# Mutational analysis of a minibinder designed against a JAB domain-containing protein

The target is a JAB domain-containing protein from Actinomycetota.

Target sequence: MLAGSTCRPTSGTRTTSKSQWNARSGGDMNLTISQAIRDELHQHAADEAPNECCGVIVFKDGTAERYVRGTNKLASPYRYELEIDPEVWFLEDDGYDLAVFHSHPETEPRPSKTDRELAGLWSGKPFLIYGLALRELRAWKIARDEVEEIELLD

Starting binder sequence: MEEYRRRILRAARRFIEENEDVKPYAESVSVDISEDGIIAIVRIELKGKGRTIEATLRRLSAQ

Modelled complex:
Amino acid sequence: MLAGSTCRPTSGTRTTSKSQWNARSGGDMNLTISQAIRDELHQHAADEAPNECCGVIVFKDGTAERYVRGTNKLASPYRYELEIDPEVWFLEDDGYDLAVFHSHPETEPRPSKTDRELAGLWSGKPFLIYGLALRELRAWKIARDEVEEIELLD
Amino acid sequence: MEEYRRRILRAARRFIEENEDVKPYAESVSVDISEDGIIAIVRIELKGKGRTIEATLRRLSAQ
Repeated sequence: MLAGSTCRPTSGTRTTSKSQWNARSGGDMNLTISQAIRDELHQHAADEAPNECCGVIVFKDGTAERYVRGTNKLASPYRYELEIDPEVWFLEDDGYDLAVFHSHPETEPRPSKTDRELAGLWSGKPFLIYGLALRELRAWKIARDEVEEIELLD
Repeated sequence: MEEYRRRILRAARRFIEENEDVKPYAESVSVDISEDGIIAIVRIELKGKGRTIEATLRRLSAQ
């Protein structure tokens, strides 16, 4: 069962609000992430294993421009609590979009119930999760207890 | 320091405005910044049941 009414472009108005993920219609979103940034995500996950690592991926127009390592305040292999430089958060004032990133050292790169419940100030942003053991990166949109995968392009 | 606090508050208000599940419940926003300016704690109080959304921001680079 998925949401019924997901596309509402107003006539004559573009829904390409450049600043916000939630201004777009759902269901056809994709994100582009280069191998170089994917390598940075892997390296961060590997550096912090067996603990989860976390951080923020900075996007412009759907393309990742930068990964910023955060600190997992919990130092836990099972969950994370992101601590990040506020300059990253301020980037939204400059037209960038943000996605939250964390690793699963041993499990599949799919949001757990805990991941969904503990998003905090990152609620409403895309979640990118890297399965370190599986070497697989996936992206998710989480809304109202629904999880929908976002297509990642190179 | 006051410009820094203001930018943090602006980002927190944007979060509230962008989140339908938060906006109708957001009662107050507070920011506590350490004396050296390196740690900031942002709290958003939600009405009904004392729920708080909290984030810790840490200045990792002074550039």

All structures and binding outcomes described here are computational predictions, not measurements.

## 1. Arginine 58 to tyrosine, arginine 59 to methionine

The starting design is the initial reference. Its Arg58, in the third strand, lies against target Glu83 and forms backbone hydrogen bonds with Ile84 and Asp85, while binder Arg59 grazes target Asp85, Pro86 and Glu87. In simulations of the complex, the variant is predicted to bind less favorably than the reference and is set aside. It cannot be placed reliably on the target, so its contacts offer no explanation.

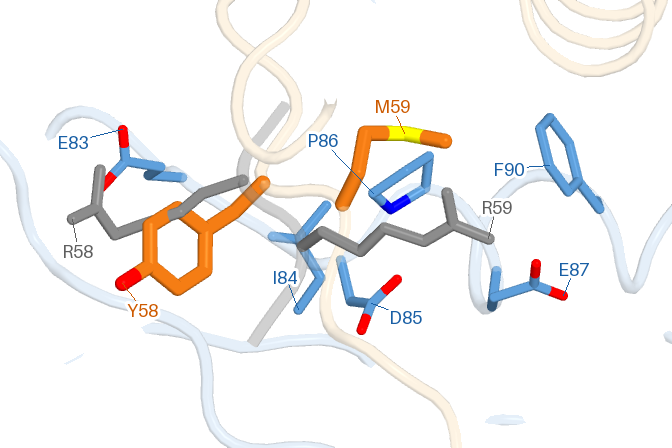
Arginine 58 to tyrosine and arginine 59 to methionine, overlaid on the reference pose near target Glu83 to Glu87, with old side chains gray, new ones orange and target residues blue. Each close-up shows one of several predicted models, with close polar atoms joined by dashes; some don't hold up in repeat predictions, and the text doesn't count them.

## 2. Isoleucine 8 to leucine, arginine 14 to serine

In the binder's helix, Ile8 rests on target Phe90, and Arg14 forms salt bridges with target Glu92 and Asp93. Assessed computationally, the variant underperforms the reference and is dropped. Its binding mode is uncertain. Serine cannot pair charges with the acidic patch, a plausible cost, although leucine may also contribute.

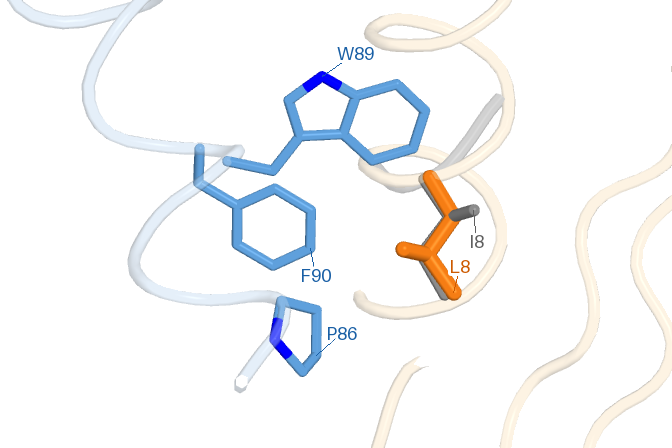
Isoleucine 8 to leucine, overlaid on the reference pose near target Pro86, Trp89 and Phe90.

## 3. Asparagine 19 to glutamine, leucine 60 to glutamate

Binder Asn19, in the loop after the helix, only brushes target Ser123 and Gly124; the backbone of binder Leu60 hydrogen-bonds to target Asp85. The predicted effect on binding is favorable, and the variant becomes the reference.

Gln19 lies against target Leu121 and Ser123 and hydrogen-bonds to their backbone. Glu60 keeps the bond to Asp85 despite their like charges. The binder shifts, bringing its Phe15 onto target Trp89, Trp122 and Lys125 and taking its Ala55 off Leu121. Closer engagement of the target's loop may explain the gain, though neither mutation is tested alone.

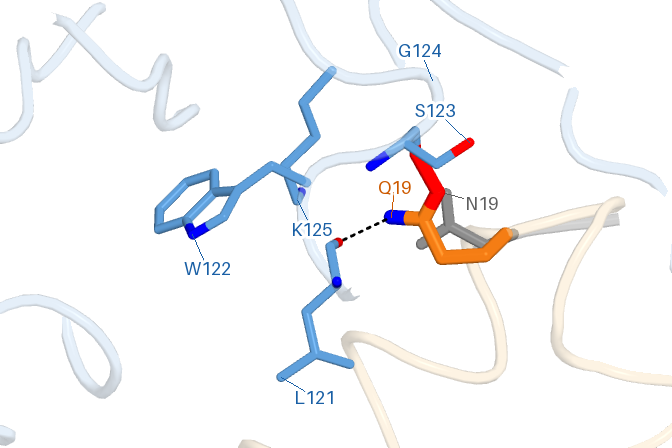
Asparagine 19 to glutamine near target Leu121 to Lys125, with the old binder overlaid on the new pose.

## 4. Phenylalanine 15 to leucine, alanine 55 to leucine, arginine 58 to tyrosine

Binder Phe15 nestles among target Trp89, Glu92, Leu98, Leu121, Trp122 and Lys125. Binder Ala55 touches Trp89, and Arg58 pairs with the charge of target Glu83 and the backbone of Ile84. The model suggests that these mutations leave affinity far lower than before, and the reference stands. No dependable pose emerges. Branched leucine may fit the largely hydrophobic pocket around position 15 poorly, but Tyr58, shared with variant 1, is also suspect.

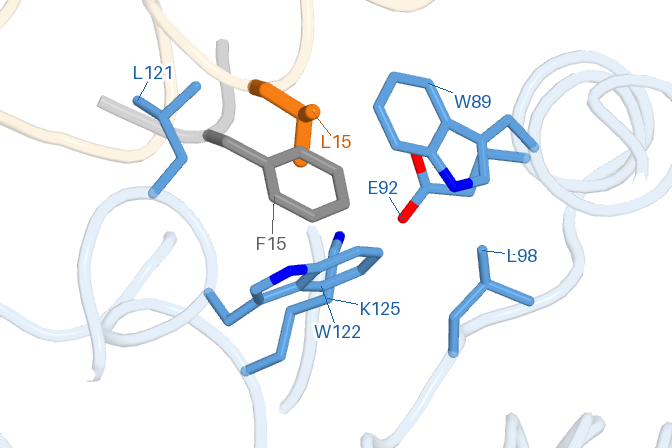
Phenylalanine 15 to leucine among target Trp89, Leu98, Leu121 and Trp122.

## 5. Glutamate 17 to valine, glutamine 19 to arginine, aspartate 21 to threonine

Binder Glu17 makes no lasting contact, Gln19 bonds to the backbone of target Leu121 and Ser123, and binder Asp21 hydrogen-bonds to target Ser123 and Arg144. According to the prediction, the variant binds far worse than the reference, which is retained. Its placement is unresolved. A more positive binder segment may be unwelcome beside target Lys125 and Arg144.

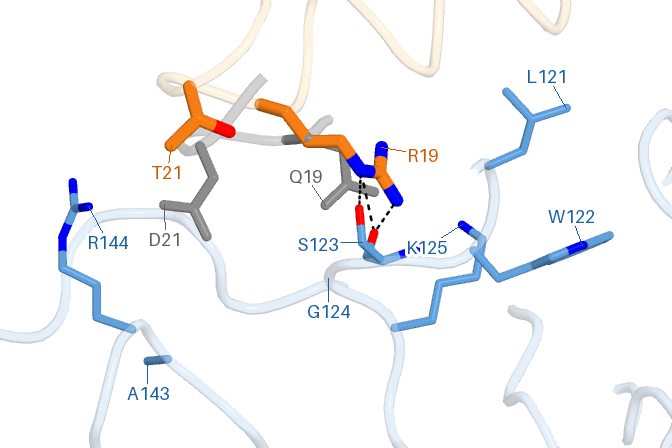
Glutamine 19 to arginine and aspartate 21 to threonine near target Leu121, Ser123, Lys125 and Arg144.

## 6. Leucine 57 to isoleucine, arginine 59 to valine

Binder Leu57, in the third strand, sits against target Ile84, Pro86 and Trp89, whereas binder Arg59 skims Asp85 and Pro86. The variant is expected to bind far less avidly than the reference and is discarded. The model finds no convincing arrangement. Both new side chains branch next to the backbone, which might disturb the strand's fit against the target.

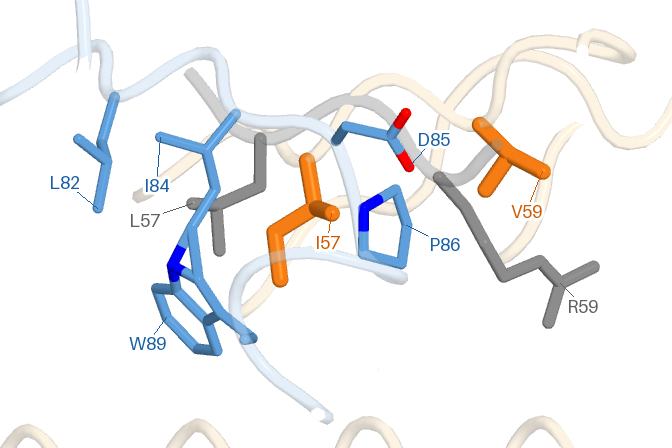
Leucine 57 to isoleucine and arginine 59 to valine near target Ile84, Asp85, Pro86 and Trp89.

## 7. Alanine 11 to leucine, aspartate 21 to leucine

Binder Ala11 faces target Trp89 and Phe90 from the helix, and binder Asp21 bonds to target Ser123 and the backbone of Arg144. In simulations, the variant is predicted to bind far less favorably than the reference and is not kept. It adopts a different pose, with Leu11 still on both aromatic residues and Leu21 against Arg144 but without the hydrogen bonds. Crowding at position 11, lost polar anchoring at 21, or both could be responsible.

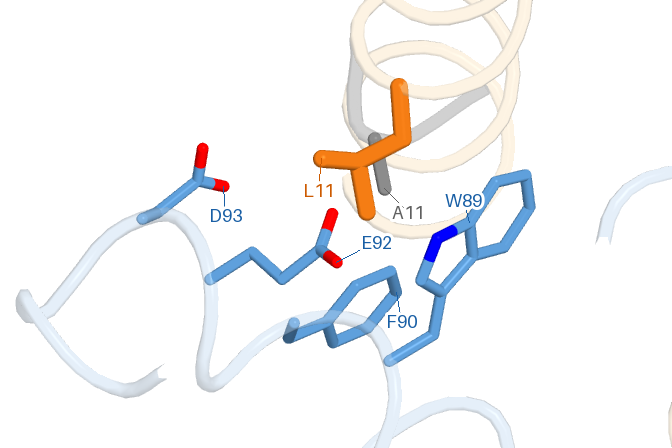
Alanine 11 to leucine beside target Trp89 and Phe90.

## 8. Arginine 7 to phenylalanine, glutamate 18 to aspartate, arginine 58 to proline

Binder Arg7 leans on target Phe90, and binder Glu18 forms a salt bridge with target Lys125 near the like-charged Glu92. Binder Arg58 engages target Glu83 and Ile84. Assessed by prediction, the variant greatly underperforms the reference, which remains in place. No trustworthy structure results. Proline lacks an amide hydrogen and suits strands poorly, so it may break the backbone pairing with Ile84, though the other mutations could also matter.

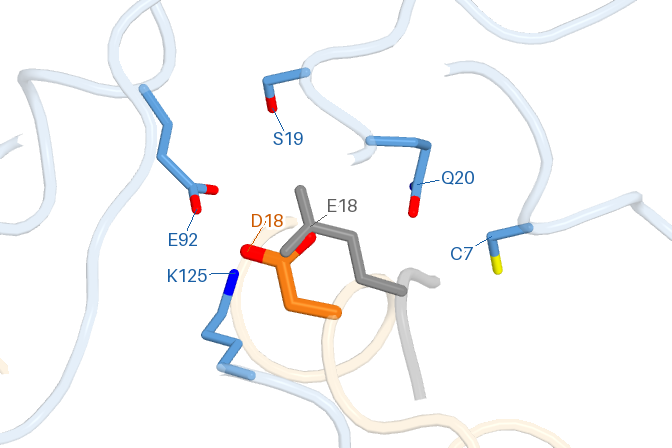
Glutamate 18 to aspartate, overlaid on the reference pose near target Glu92 and Lys125.

## 9. Phenylalanine 15 to methionine, alanine 55 to glutamate

Binder Phe15 occupies the pocket lined by target Trp89, Leu121 and Trp122, and binder Ala55 meets Trp89 from the third strand. The computed effect on binding is favorable, and both mutations enter the reference.

In a shifted pose, Met15 keeps those pocket contacts and touches target Lys125, while Glu55 reaches both Trp89 and Leu121. Binder Gln19 no longer rests against target Ser123. Flexible methionine may adapt well to the pocket, and glutamate's methylene groups may cover surface beyond alanine's reach; their contributions cannot be separated.

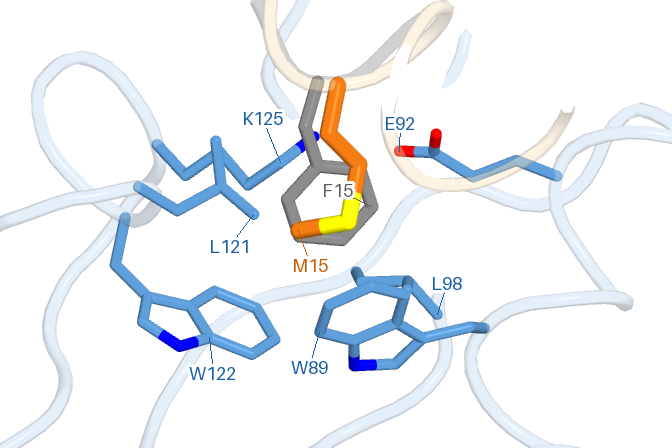
Phenylalanine 15 to methionine among target Trp89, Leu121, Trp122 and Lys125.

## 10. Glutamate 18 to glutamine, glutamine 19 to serine, threonine 52 to isoleucine

Binder Glu18 pairs with target Lys125 but lies close to Glu92. Binder Gln19 bonds to the backbone of target Ser123, and binder Thr52 has no stable contact. The model suggests that these mutations leave affinity far higher than before, and all three are carried forward.

Gln18 hydrogen-bonds to Lys125, presumably without repulsion from Glu92. Ser19 touches target Leu121 and bonds to Ser123 and the backbone of Gly120. Binder Ile16 now meets Leu121 and binder Glu20 gains backbone bonds to Ser123, although binder Tyr4 and Asp21 lose some contacts. The smaller serine may let the two loops settle together. Ile52 makes no steady contact, so its role is unclear.

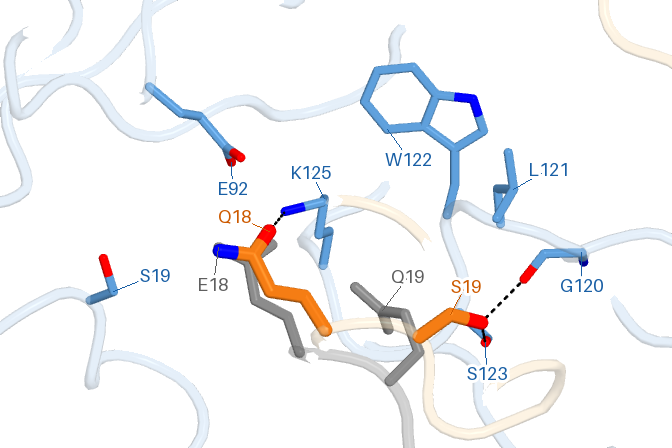
Glutamine 19 to serine and glutamate 18 to glutamine near target Glu92, Gly120, Ser123 and Lys125.

## 11. Serine 30 to threonine, isoleucine 44 to valine

Binder Ser30, in the first strand, has no persistent contact, while Ile44, in the second, touches target Leu121. According to the prediction, the variant binds about as well as the reference, which is kept. Thr30 remains unengaged and the shorter Val44 scarcely reaches Leu121, suggesting that this contact is peripheral.

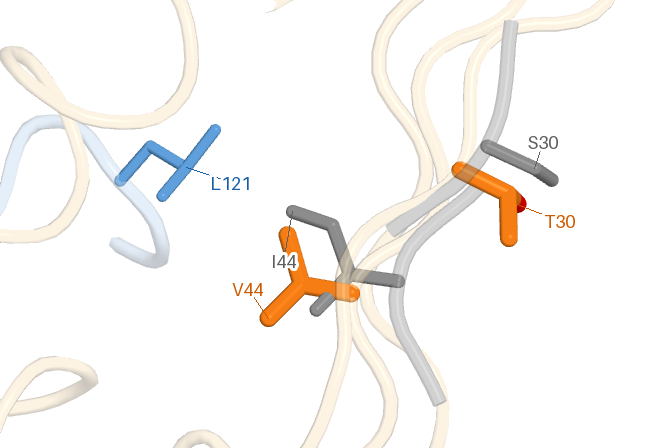
Isoleucine 44 to valine and serine 30 to threonine, with target Leu121.

## 12. Tyrosine 4 to phenylalanine, lysine 47 to arginine

Binder Tyr4, early in the helix, lies on target Phe90; binder Lys47 sits in a loop without steady target contact. The variant is expected to bind about as avidly as the reference and is not adopted. Phe4 contacts target Pro86 and Phe90, binder Arg59 also meets Pro86, and Arg47 stays uninvolved. The tyrosine hydroxyl appears dispensable on this nonpolar patch.

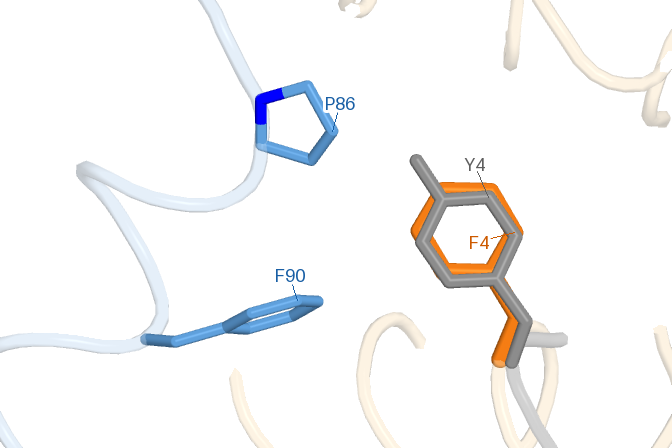
Tyrosine 4 to phenylalanine beside target Pro86 and Phe90.

## 13. Tyrosine 4 to phenylalanine, isoleucine 53 to leucine

Binder Tyr4 contacts target Phe90, while binder Ile53, in the third strand, has no lasting contact in the reference. In simulations, the variant is predicted to bind about as favorably as the reference, which is unchanged. Binder Phe4 and Arg59 again pick up target Pro86, and Leu53 grazes target Leu121. These additions seem too marginal to matter.

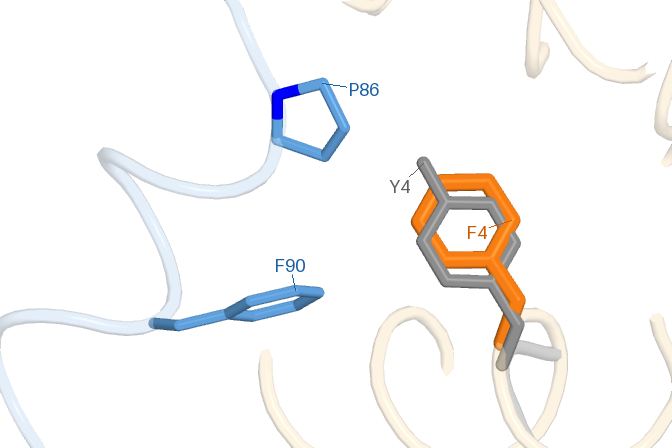
Tyrosine 4 to phenylalanine, with target Pro86 and Phe90.

## 14. Serine 19 to glutamine, glutamate 20 to tryptophan

Binder Ser19 engages target Gly120, Leu121 and Ser123. Binder Glu20 bonds through its backbone to target Ser123, lies on Gly124 and Ala143, and forms salt bridges with Lys141 and Arg144. Assessed computationally, the variant falls far short of the reference and is rejected.

Gln19 bonds to the Leu121 backbone and touches Ser123, while Trp20 merely rests on Ala143 and Arg144. Binder Ile16 loses Leu121 and binder Asp21 loses its Ser123 contacts, despite new contacts from binder Tyr4 and Glu55. The larger side chains probably spoil the close fit between the loops.

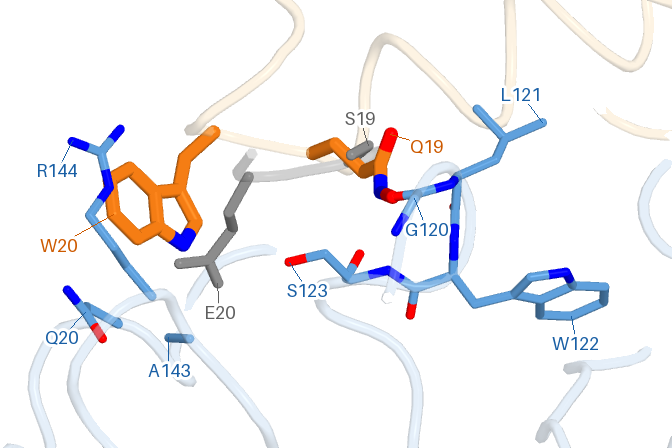
Glutamate 20 to tryptophan and serine 19 to glutamine near target Leu121, Ser123, Ala143 and Arg144.

## 15. Glutamate 20 to proline, isoleucine 53 to leucine

Binder Glu20 spans target Ser123, Gly124, Lys141, Ala143 and Arg144, whereas binder Ile53 is unengaged. The predicted effect on binding is essentially null, and the reference stands. Pro20 lies against all of these except Lys141, and Leu53 meets target Leu121. Binder Ser19 loses its bond to Ser123, while binder Asp21 exchanges a backbone bond to that residue for a side-chain one. Compact packing may compensate for the missing salt bridges and hydrogen bonds.

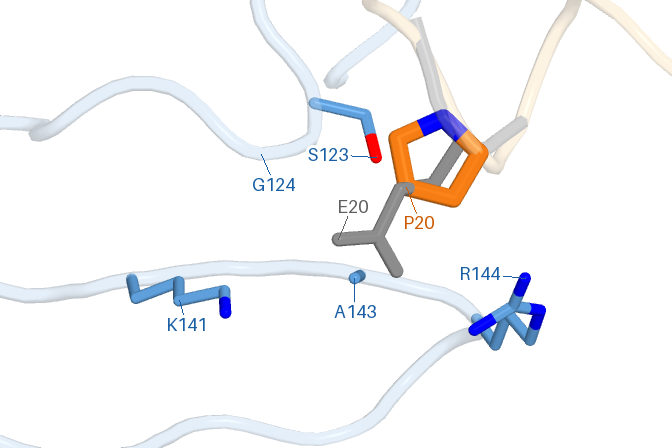
Glutamate 20 to proline near target Ser123, Gly124, Lys141, Ala143 and Arg144.

## 16. Glutamate 20 to glutamine, aspartate 21 to tryptophan

Binder Glu20 and Asp21 both contact target Ser123 and Ala143; the former pairs with target Lys141 and Arg144, and the latter bonds to the Arg144 backbone. The model suggests that the mutations leave affinity lower than before, so neither is retained. Gln20 has no stable contact, Trp21 leans on Ser123 and Arg144 without hydrogen bonds, and binder Ser19 slips off target Leu121. Added bulk and the loss of both negative charges may loosen the loop from this basic patch.

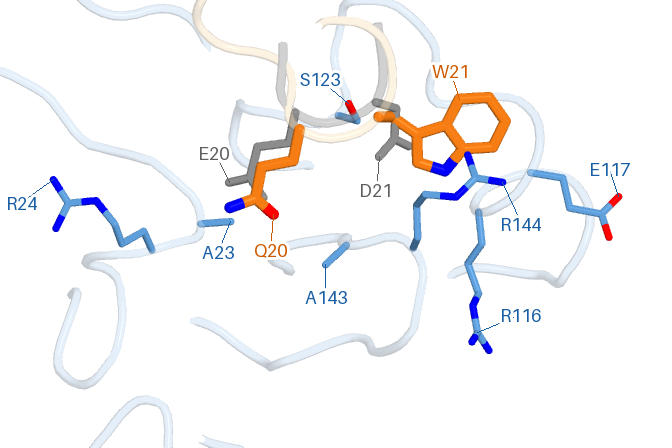
Aspartate 21 to tryptophan and glutamate 20 to glutamine near target Ser123, Ala143 and Arg144.

## 17. Arginine 6 to glutamine, isoleucine 53 to leucine

Neither Arg6 in the binder's helix nor Ile53 in its third strand steadily contacts the target. By prediction, the variant should bind about as avidly as the reference, which is retained. Gln6 remains unengaged and Leu53 only skims target Leu121. Binder Arg7 gains a salt bridge with target Asp93, and the charge of binder Glu60 moves away from target Asp85, apparently with little net effect.

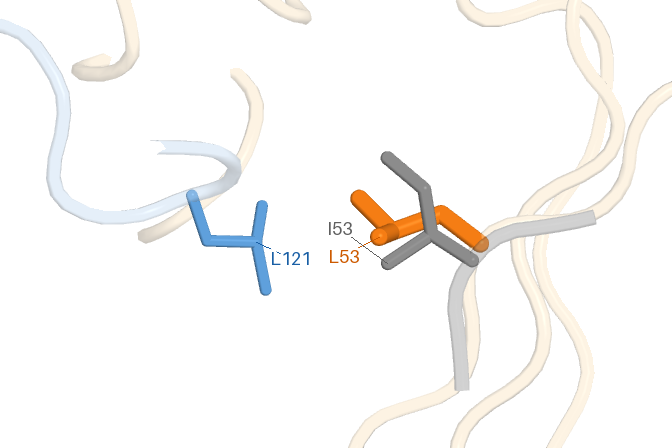
Isoleucine 53 to leucine beside target Leu121.

## Final design and predicted preferences of the target

The best design is variant 10, which includes the mutations of variants 3 and 9 and is predicted, with a confidently modelled interface, to bind far better than the starting design.

Final binder sequence: MEEYRRRILRAARRMIEQSEDVKPYAESVSVDISEDGIIAIVRIELKGKGRIIEETLRRESAQ

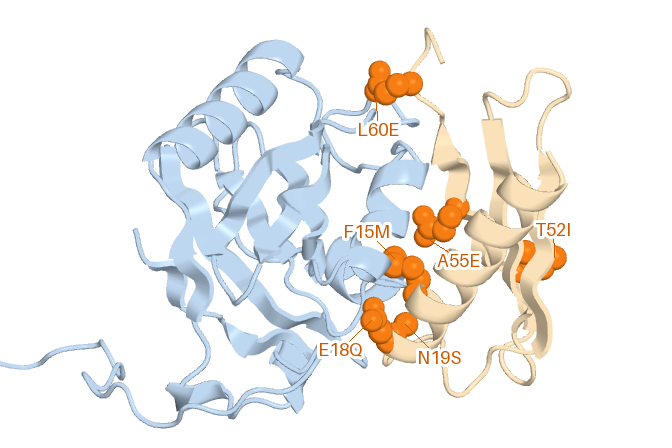
The final complex, with the target pale blue, the binder pale orange and side chains that differ from the start as orange spheres.

The predictions favor a binder that covers the hydrophobic surface of target Pro86, Trp89, Phe90, Leu121 and Trp122 and anchors itself nearby with hydrogen bonds. Because mutations are tested in groups, individual preferences remain inferences. In the binder's helix, they point to an aromatic ring at position 4, isoleucine at 8, a small residue at 11 and flexible methionine at 15, with Arg14 facing target Asp93 and neutral Gln18 meeting target Lys125. Variants with leucine at 8, 11 or 15 are all predicted to bind worse.

In the binder's following loop, the predictions favor a small hydrogen-bonding residue at 19, glutamate or compact proline at 20, and aspartate at 21, fitted against target Gly120 to Gly124, Ala143 and Arg144. They disfavor tryptophan or added positive charge here.

Along the binder's third strand, they favor Glu55 reaching target Trp89 and Leu121, Leu57 on the hydrophobic surface, and Arg58 pairing with target Glu83 and the Ile84 backbone. The mild substitutions at binder positions 6, 30, 44, 47 and 53 appear tolerated, whereas the predictions argue against the β-branched pair at 57 and 59 and against tyrosine or proline at 58.